Engineer: The target is a DUF2624 domain-containing protein from Bacillaceae: MNSMLKKMILNKLKQVSTEELLHYSKQYDIPVTKRQAEQITAYLRKTEFDPFSEKERMVLFKELAKMTNVETAKKANKLFKQLTKEYGIDSWFY

The starting antibody Fv is: VH: EVQLQQSGAELVKPGASVKLSCTASGFLLRRNPIHWVKQRPEQGLEWIGRIDPYNGDTKYDPKFQGKATITADTSSNSAYLQLSSLTSEDTAVYYCSRALPLGTLAYWGQGTLVTVSA VL: DIQMTQSPSSLSASLGGKVTITCKASQDIEFKLAWYQHKPGKGPRLLIHYADILHPGIPSRFSGSGSGRDYSFSISNLEPEDIATYYCLQYYSPPTFGGGTKLEIK

Folding the sequences together gives this model.
Amino acid sequence: MNSMLKKMILNKLKQVSTEELLHYSKQYDIPVTKRQAEQITAYLRKTEFDPFSEKERMVLFKELAKMTNVETAKKANKLFKQLTKEYGIDSWFY
Amino acid sequence: EVQLQQSGAELVKPGASVKLSCTASGFLLRRNPIHWVKQRPEQGLEWIGRIDPYNGDTKYDPKFQGKATITADTSSNSAYLQLSSLTSEDTAVYYCSRALPLGTLAYWGQGTLVTVSA
Amino acid sequence: DIQMTQSPSSLSASLGGKVTITCKASQDIEFKLAWYQHKPGKGPRLLIHYADILHPGIPSRFSGSGSGRDYSFSISNLEPEDIATYYCLQYYSPPTFGGGTKLEIK
């Protein structure tokens, strides 16, 4: 049963700090300004979502594109797919 | 295509130092912490430490403080382990490993044998 | 420093059989436990991470379970290639390995 890792993933998304987001942005070459990172973290904290739902995840990436741009949202989505495959959990999302 | 290529075997004298290399291919080192692990003959695995190549932050097991120094060069996509003041206790196979973002040591090099002999 | 107590230290089993290895942590590690296969001359091979998630490319005859401090690893339908030493590793804190389990096939 993998429900504990699912809870951890959701909790991490809801609790990511602006500083952490900027760190990952630079680490993975997904450009995000400080203001954009503040908008993203505020959105994640205040919005109810299921990241395991493809429909709800598509809404998250569309909102990310609005707060940043289409290229940044595409890079984030590509990284998400890559990480789920590396962890062997892509079936949780697709 | 994801690989960690480690430098070749070393035969060194007591009291000397040695620097081992671990070169990444198929991924960017700056995106992944690199860990080093020791295995003495007929013994288990011991974690030495790790480096975050993005900012150079290191952490060591207390047993290796003063013995091991971990560095990275993102321009050459390589991490290094330097062992100082070598003794027979340092004779071991040394592995480098790439961690995933949540900490799992998922990919490993082939190992480098260090033999400390008079 | 989190200590990992792995047992047994060695196992002998028949082809096609099943074996189980356990690791006990000195404190709760919140499922942050991995299992490795290690053969001489090669780097360790990740089999299972986060206690029960199969690493990509690993056969489903390998499995893991557990929570808190107590974790188990099993191999079913044993094959000759499974002759190896197996290690658990916690990564809740700075990593520490279990003592290892040598598996022999008779």

Where do they meet?

Analyst: On a mostly helical surface. The heavy chain covers target Lys26 to Asp29 and Leu83 to Tyr87, while the light chain reaches target Met4 to Met8 and Glu86 to Trp92. Numbering runs sequentially along each chain, following no antibody scheme. Every structure and outcome here is predicted, and nothing is measured.

Engineer: The first round combines heavy p.Leu102Glu and p.Tyr107Phe. Leu102 lies against target Tyr87 and hydrogen-bonds to it through its own backbone; Tyr107 grazes target Glu86. Where does this stand against the start?

Analyst: Far behind in predicted binding, with no reliable pose. Losing the leucine's packing may be costly in this setting, but neither substitution is isolated.

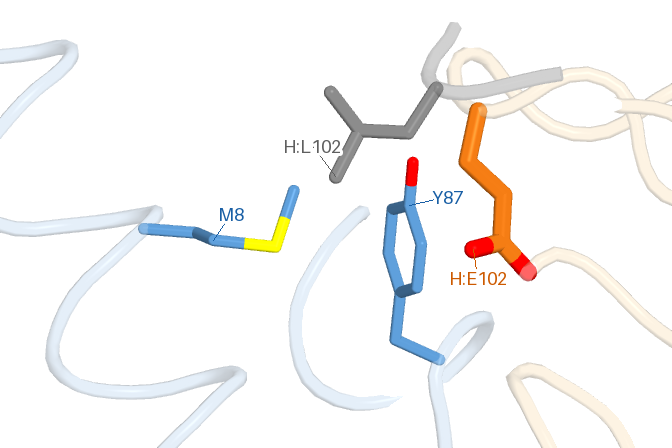
Heavy p.Leu102Glu near target Met8 and Tyr87, with the old side chain gray, the new orange and target residues blue. Only one of the repeated predictions is pictured each time, with dashes for its possible hydrogen bonds; a bond that most other predictions lack is treated as absent in the text.

Engineer: What comes of heavy p.Leu102Glu with p.Asn32Phe, where the asparagine just brushes target Gln27?

Analyst: A large predicted reduction. No dependable pose emerges to explain it, and the starting design stays.

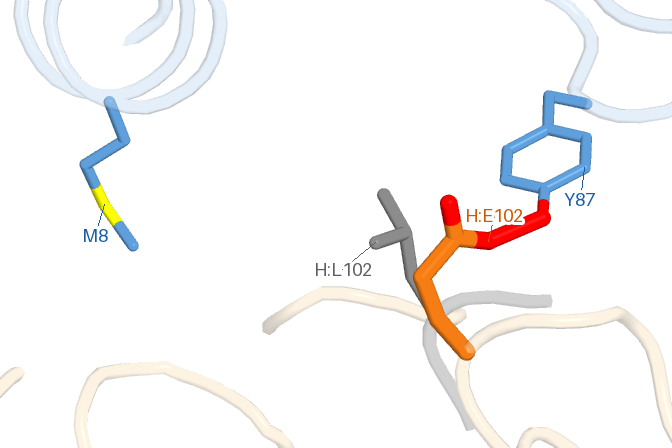
Heavy p.Leu102Glu near target Met8 and Tyr87.

Engineer: Heavy p.Asn32Phe and p.Tyr107Phe together replace those faint contacts with target Gln27 and Glu86. Might binding be poorer?

Analyst: No, it is expected to improve, and both carry forward. Heavy Phe32 rests against target Tyr28, and heavy Phe107 against target Glu86. The rings plausibly turn glancing contacts into real packing, though the light chain gives up some contact.

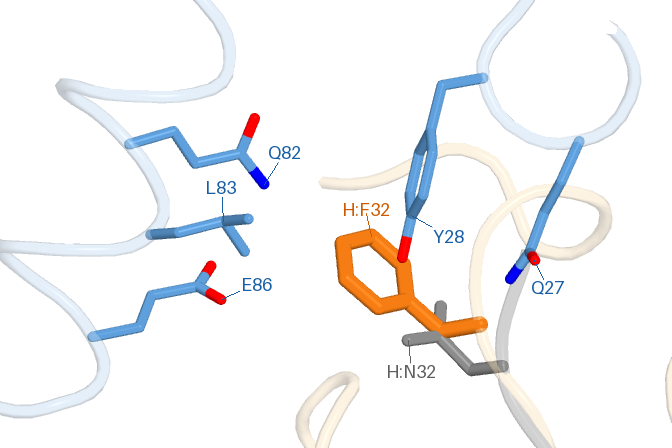
Heavy p.Asn32Phe among target Gln27, Tyr28 and Leu83.

Engineer: Take heavy p.Pro101Arg with light p.Ile53Met. The proline meets target Leu83 and Tyr87, the isoleucine target Trp92. Better or worse than the best design so far?

Analyst: Worse, as modelled. The arginine gains a salt bridge to target Glu86 and hydrogen bonds, and the methionine adds target Leu5 and Ile89. But the pose shifts, and heavy Arg31 loses its hold on target Gln27 and Tyr28, which may outweigh the gains.

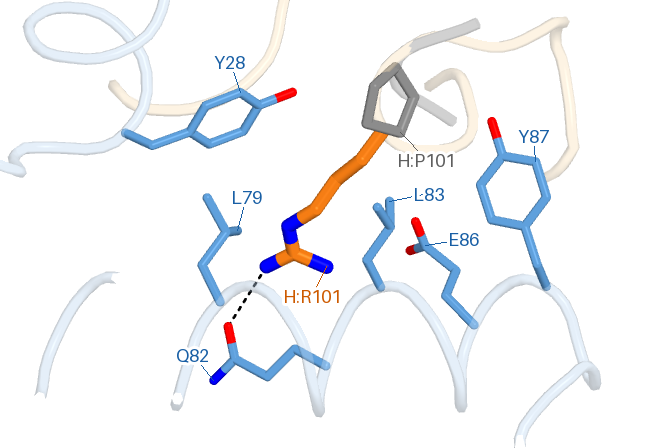
Heavy p.Pro101Arg among target Tyr28, Gln82, Leu83, Glu86 and Tyr87.

Engineer: Heavy p.Phe32Asn and p.Pro101Ile replace the ring on target Tyr28 and the proline on target Leu83 and Tyr87. Better, worse or the same?

Analyst: Far worse by prediction, without a trustworthy pose. Losing the ring's packing or the proline's rigidity could be responsible.

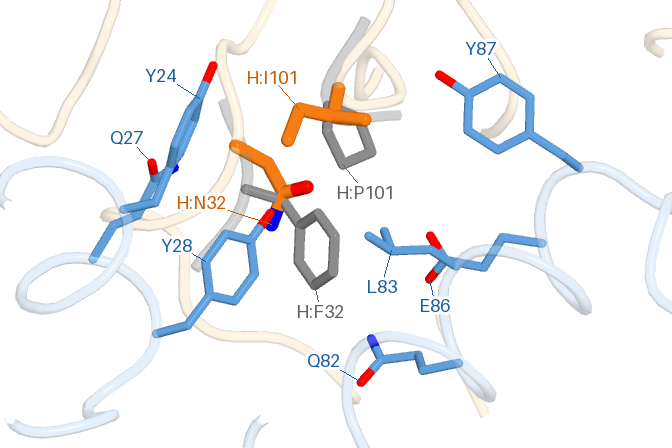
Heavy p.Pro101Ile and p.Phe32Asn near target Tyr28, Leu83 and Tyr87.

Engineer: Where do heavy p.Phe32Ile and p.Leu102Val stand? Phe32 touches target Tyr28, and Leu102 now touches target Met8 as well as Tyr87.

Analyst: Far behind the best design so far, the prediction says, and the pose is uncertain. These smaller, beta-branched side chains may not reach the same surfaces.

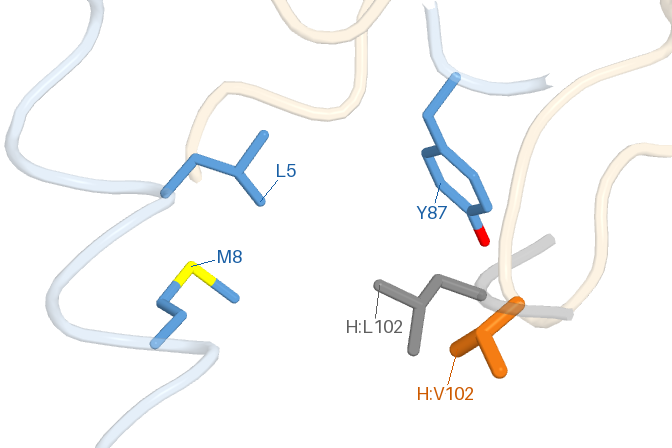
Heavy p.Leu102Val near target Leu5, Met8 and Tyr87.

Engineer: What results when heavy p.Leu102Val comes with p.Phe107Thr, replacing the ring against target Glu86?

Analyst: A predicted reduction. The valine only skims target Tyr87, without the backbone hydrogen bond, and the threonine makes no lasting contact. Heavy Phe32 and Pro101 also lose packing, suggesting that the shorter side chains loosen the surrounding fit.

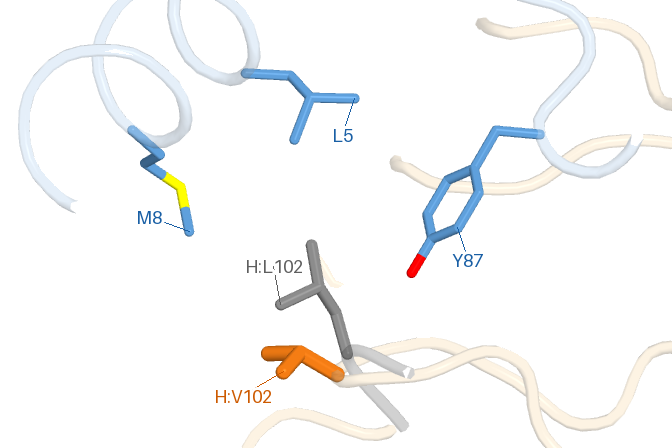
Heavy p.Leu102Val beside target Leu5, Met8 and Tyr87.

Engineer: Next are heavy p.Tyr54Phe and p.Arg98Val. Tyr54 lies along target Lys26 and Gln27, and Arg98 forms a salt bridge with target Glu86. Might binding suffer?

Analyst: Yes, much poorer binding is expected, with no credible pose. Valine cannot keep the salt bridge, which is a likely cause, though the missing tyrosine hydroxyl may also matter.

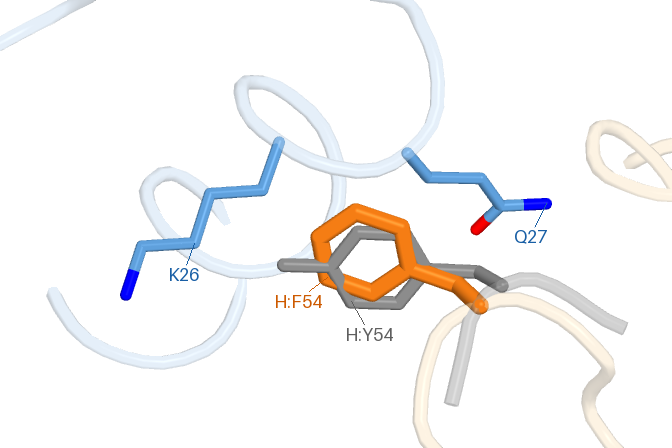
Heavy p.Tyr54Phe beside target Lys26 and Gln27.

Engineer: In heavy p.Leu100Thr with p.Phe107Tyr, both old residues contact target Glu86, and the leucine also meets target Tyr87. Better or worse?

Analyst: Far worse, as computed, and the pose is unresolved. Both substitutions add polarity, which may weaken packing against this helix.

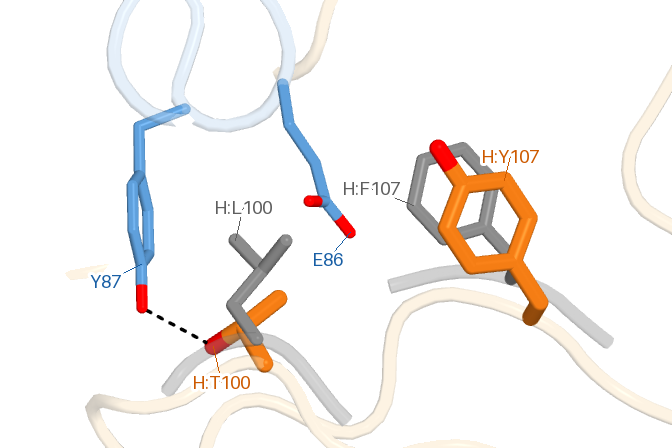
Heavy p.Leu100Thr and p.Phe107Tyr beside target Glu86 and Tyr87.

Engineer: Consider heavy p.Phe32Met and light p.Tyr50Glu. The phenylalanine sits on target Tyr28, the tyrosine on target Met4 and Leu5. Better, worse or the same?

Analyst: Much worse in the prediction, with no convincing pose. A carboxylate probably suits that nonpolar patch poorly, though the methionine may contribute.

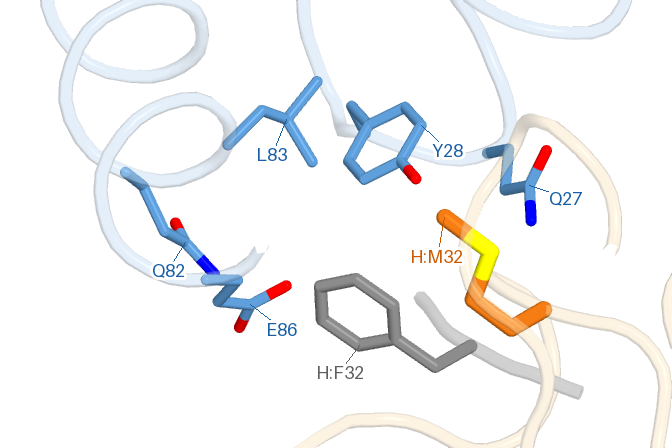
Heavy p.Phe32Met among target Gln27, Tyr28 and Leu83.

Engineer: Where do heavy p.Arg30Lys and p.Tyr54Ala land? Arg30 hydrogen-bonds to the backbone of target Lys26, and Tyr54 covers target Lys26 and Gln27.

Analyst: Behind, in modelled binding. The lysine forms a salt bridge with target Asp29, but the alanine holds no contact and heavy Phe32 leaves target Tyr28. The charge pair apparently cannot repay those losses.

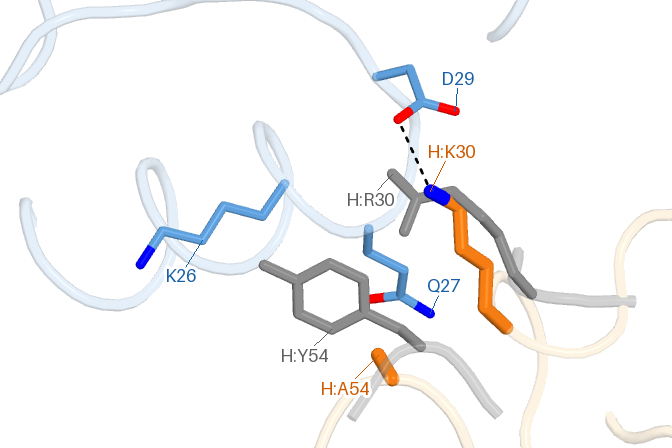
Heavy p.Arg30Lys and p.Tyr54Ala near target Lys26, Gln27 and Asp29.

Engineer: What is the outcome of heavy p.Pro101Phe with p.Leu102Glu? The proline contacts target Leu83 and Tyr87, the leucine target Met8 and Tyr87.

Analyst: A predicted improvement, and both are kept. Heavy Phe101 nestles among target Tyr24, Tyr28 and Leu83, while heavy Phe32 gives up Tyr28. Heavy Glu102 hydrogen-bonds to target Tyr24, and both new residues bond through their backbones to target Tyr87. The same glutamate fares badly in the rounds with proline beside it, so the phenylalanine may reposition the loop to give it a polar partner.

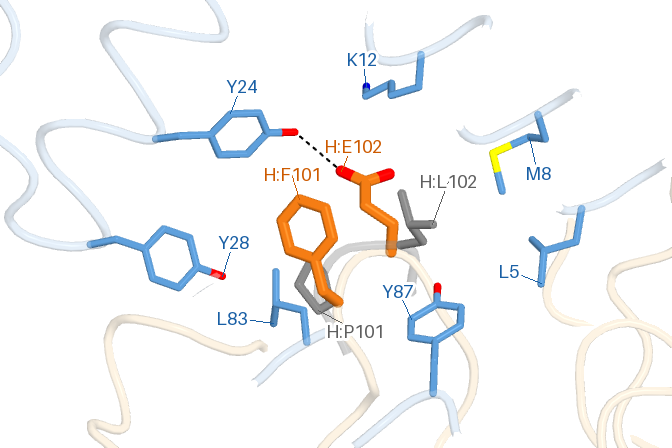
Heavy p.Pro101Phe and p.Leu102Glu among target Lys12, Tyr24, Tyr28, Leu83 and Tyr87.

Engineer: Heavy p.Phe101Met replaces that nestled ring, and light p.Leu54Val a leucine grazing target Tyr87 and Gly88. Might this bind more poorly?

Analyst: Yes, poorer binding is expected. The methionine keeps the ring's partners, while the valine has no stable contact. The contacts explain little, though a flexible chain may fit between tyrosines less snugly than a flat ring.

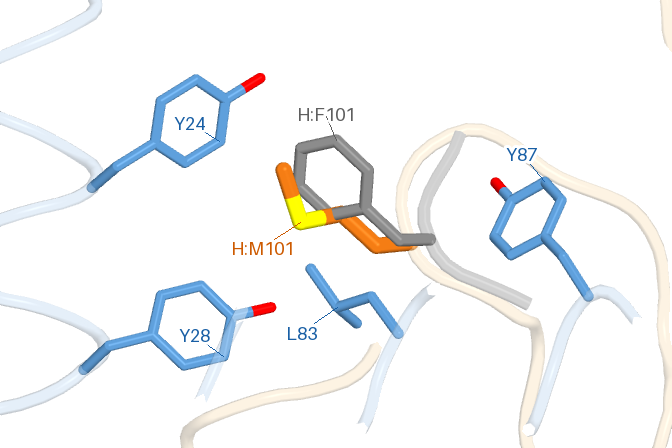
Heavy p.Phe101Met among target Tyr24, Tyr28, Leu83 and Tyr87.

Engineer: Heavy p.Arg98Glu and p.Phe101Tyr change the partner of target Glu86 and the ring by target Tyr24, Tyr28 and Leu83. Better or worse?

Analyst: Far worse by prediction, with no reliable pose. The glutamate would probably repel target Glu86, and the added hydroxyl may crowd the pocket.

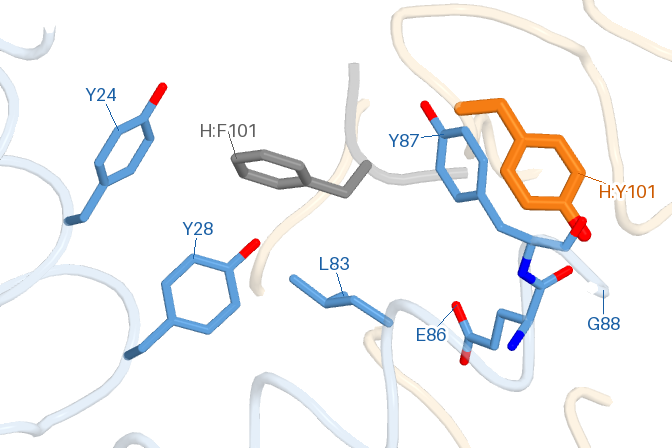
Heavy p.Phe101Tyr, laid onto the earlier design's pose, near target Tyr24, Tyr28 and Leu83.

Engineer: Now heavy p.Phe32Ile and light p.Tyr50Thr. The old rings currently touch target Leu83, and target Leu5 and Met8, respectively. Better, worse or the same?

Analyst: Far worse, as modelled, and no pose can be trusted. Smaller side chains presumably leave one or both nonpolar patches poorly covered.

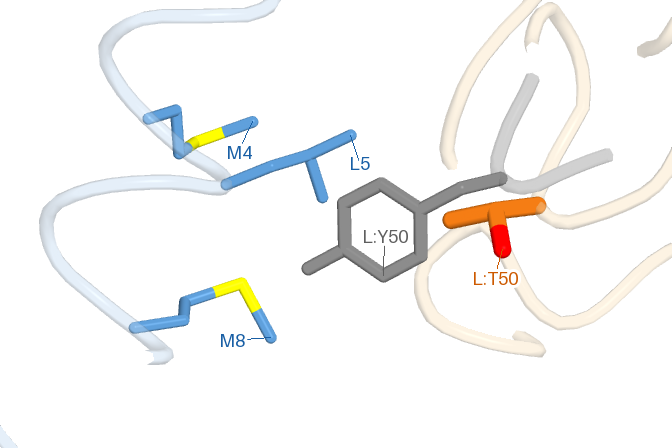
Light p.Tyr50Thr near target Met4, Leu5 and Met8.

Engineer: Where do heavy p.Tyr54Phe and p.Phe101Trp stand? Tyr54 spans target His23, Lys26 and Gln27; Phe101 meets target Tyr24, Tyr28, Leu83 and Tyr87.

Analyst: Far behind in computed binding. Heavy Phe54 keeps the same contacts, but the tryptophan loses target Tyr28 and the backbone bond to target Tyr87. It may be too bulky, although both rounds containing heavy p.Tyr54Phe do badly.

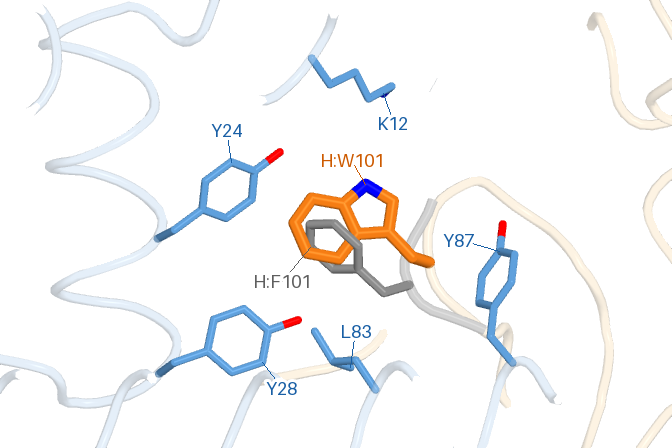
Heavy p.Phe101Trp among target Tyr24, Tyr28, Leu83 and Tyr87.

Engineer: What follows from heavy p.Glu102Gly with light p.Tyr50Ser? The glutamate bonds to target Tyr24 and Tyr87, and the tyrosine covers target Leu5 and Met8.

Analyst: A predicted reduction. The glycine merely brushes target Tyr87, and the serine target Leu5. Lost hydrogen bonds and packing are the likely cost.

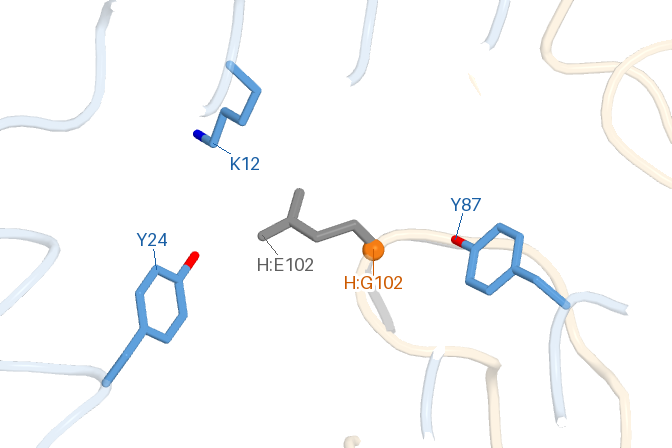
Heavy p.Glu102Gly near target Lys12, Tyr24 and Tyr87.

Engineer: Take heavy p.Ala99Ser with light p.Leu54His. The alanine has no persistent target contact, and the leucine skims target Tyr87 and Gly88. Might binding be poorer?

Analyst: No, better binding is predicted, and both are retained. The serine still makes no lasting contact and the histidine skims the same residues, so the contacts do not explain the gain.

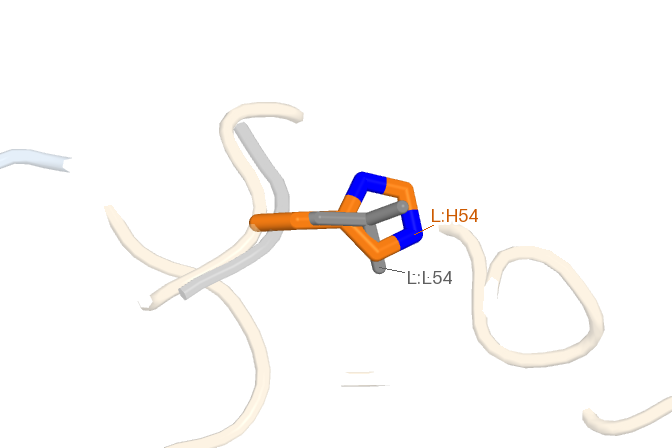
Light p.Leu54His, with no target residue close enough to draw.

Engineer: Which design is best overall?

Analyst: The one carrying heavy p.Asn32Phe, p.Ala99Ser, p.Pro101Phe, p.Leu102Glu and p.Tyr107Phe, plus light p.Leu54His. It is predicted to bind far better than the start, with a confidently modelled interface.

Its sequence is: VH: EVQLQQSGAELVKPGASVKLSCTASGFLLRRFPIHWVKQRPEQGLEWIGRIDPYNGDTKYDPKFQGKATITADTSSNSAYLQLSSLTSEDTAVYYCSRSLFEGTLAFWGQGTLVTVSA VL: DIQMTQSPSSLSASLGGKVTITCKASQDIEFKLAWYQHKPGKGPRLLIHYADIHHPGIPSRFSGSGSGRDYSFSISNLEPEDIATYYCLQYYSPPTFGGGTKLEIK

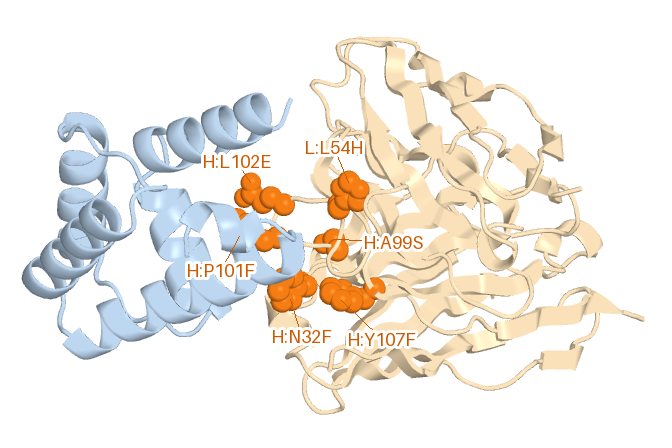
The whole final complex, with the target pale blue, the binder pale orange and side chains that differ from the start as orange spheres.

Engineer: What does this target want from a binder?

Analyst: The predictions favor phenylalanine at heavy 101, set among target Tyr24, Tyr28 and Leu83. With that neighbor they accept glutamate at heavy 102, which in the final model bonds to target Tyr24 and Tyr87 and forms a salt bridge with target Lys12, despite the like charge of target Glu20 nearby.

They also favor heavy Arg30 and Arg31 facing target Asp29, and heavy Arg98 facing target Glu86. Heavy Leu100 and Phe107 supply packing around target Glu86, while light His49 holds target Tyr87. Aromatic rings cover the flanks: heavy Phe32 on target Leu83, heavy Tyr54 along target His23, Lys26 and Gln27, and light Tyr50 on target Met4 and Leu5.

They disfavor shrinking those rings, putting charge on the target's Met4 and Leu5 patch, removing or reversing the charge at heavy 98, and enlarging heavy 101 beyond phenylalanine. Because every round pairs its substitutions, each single-position preference remains an inference.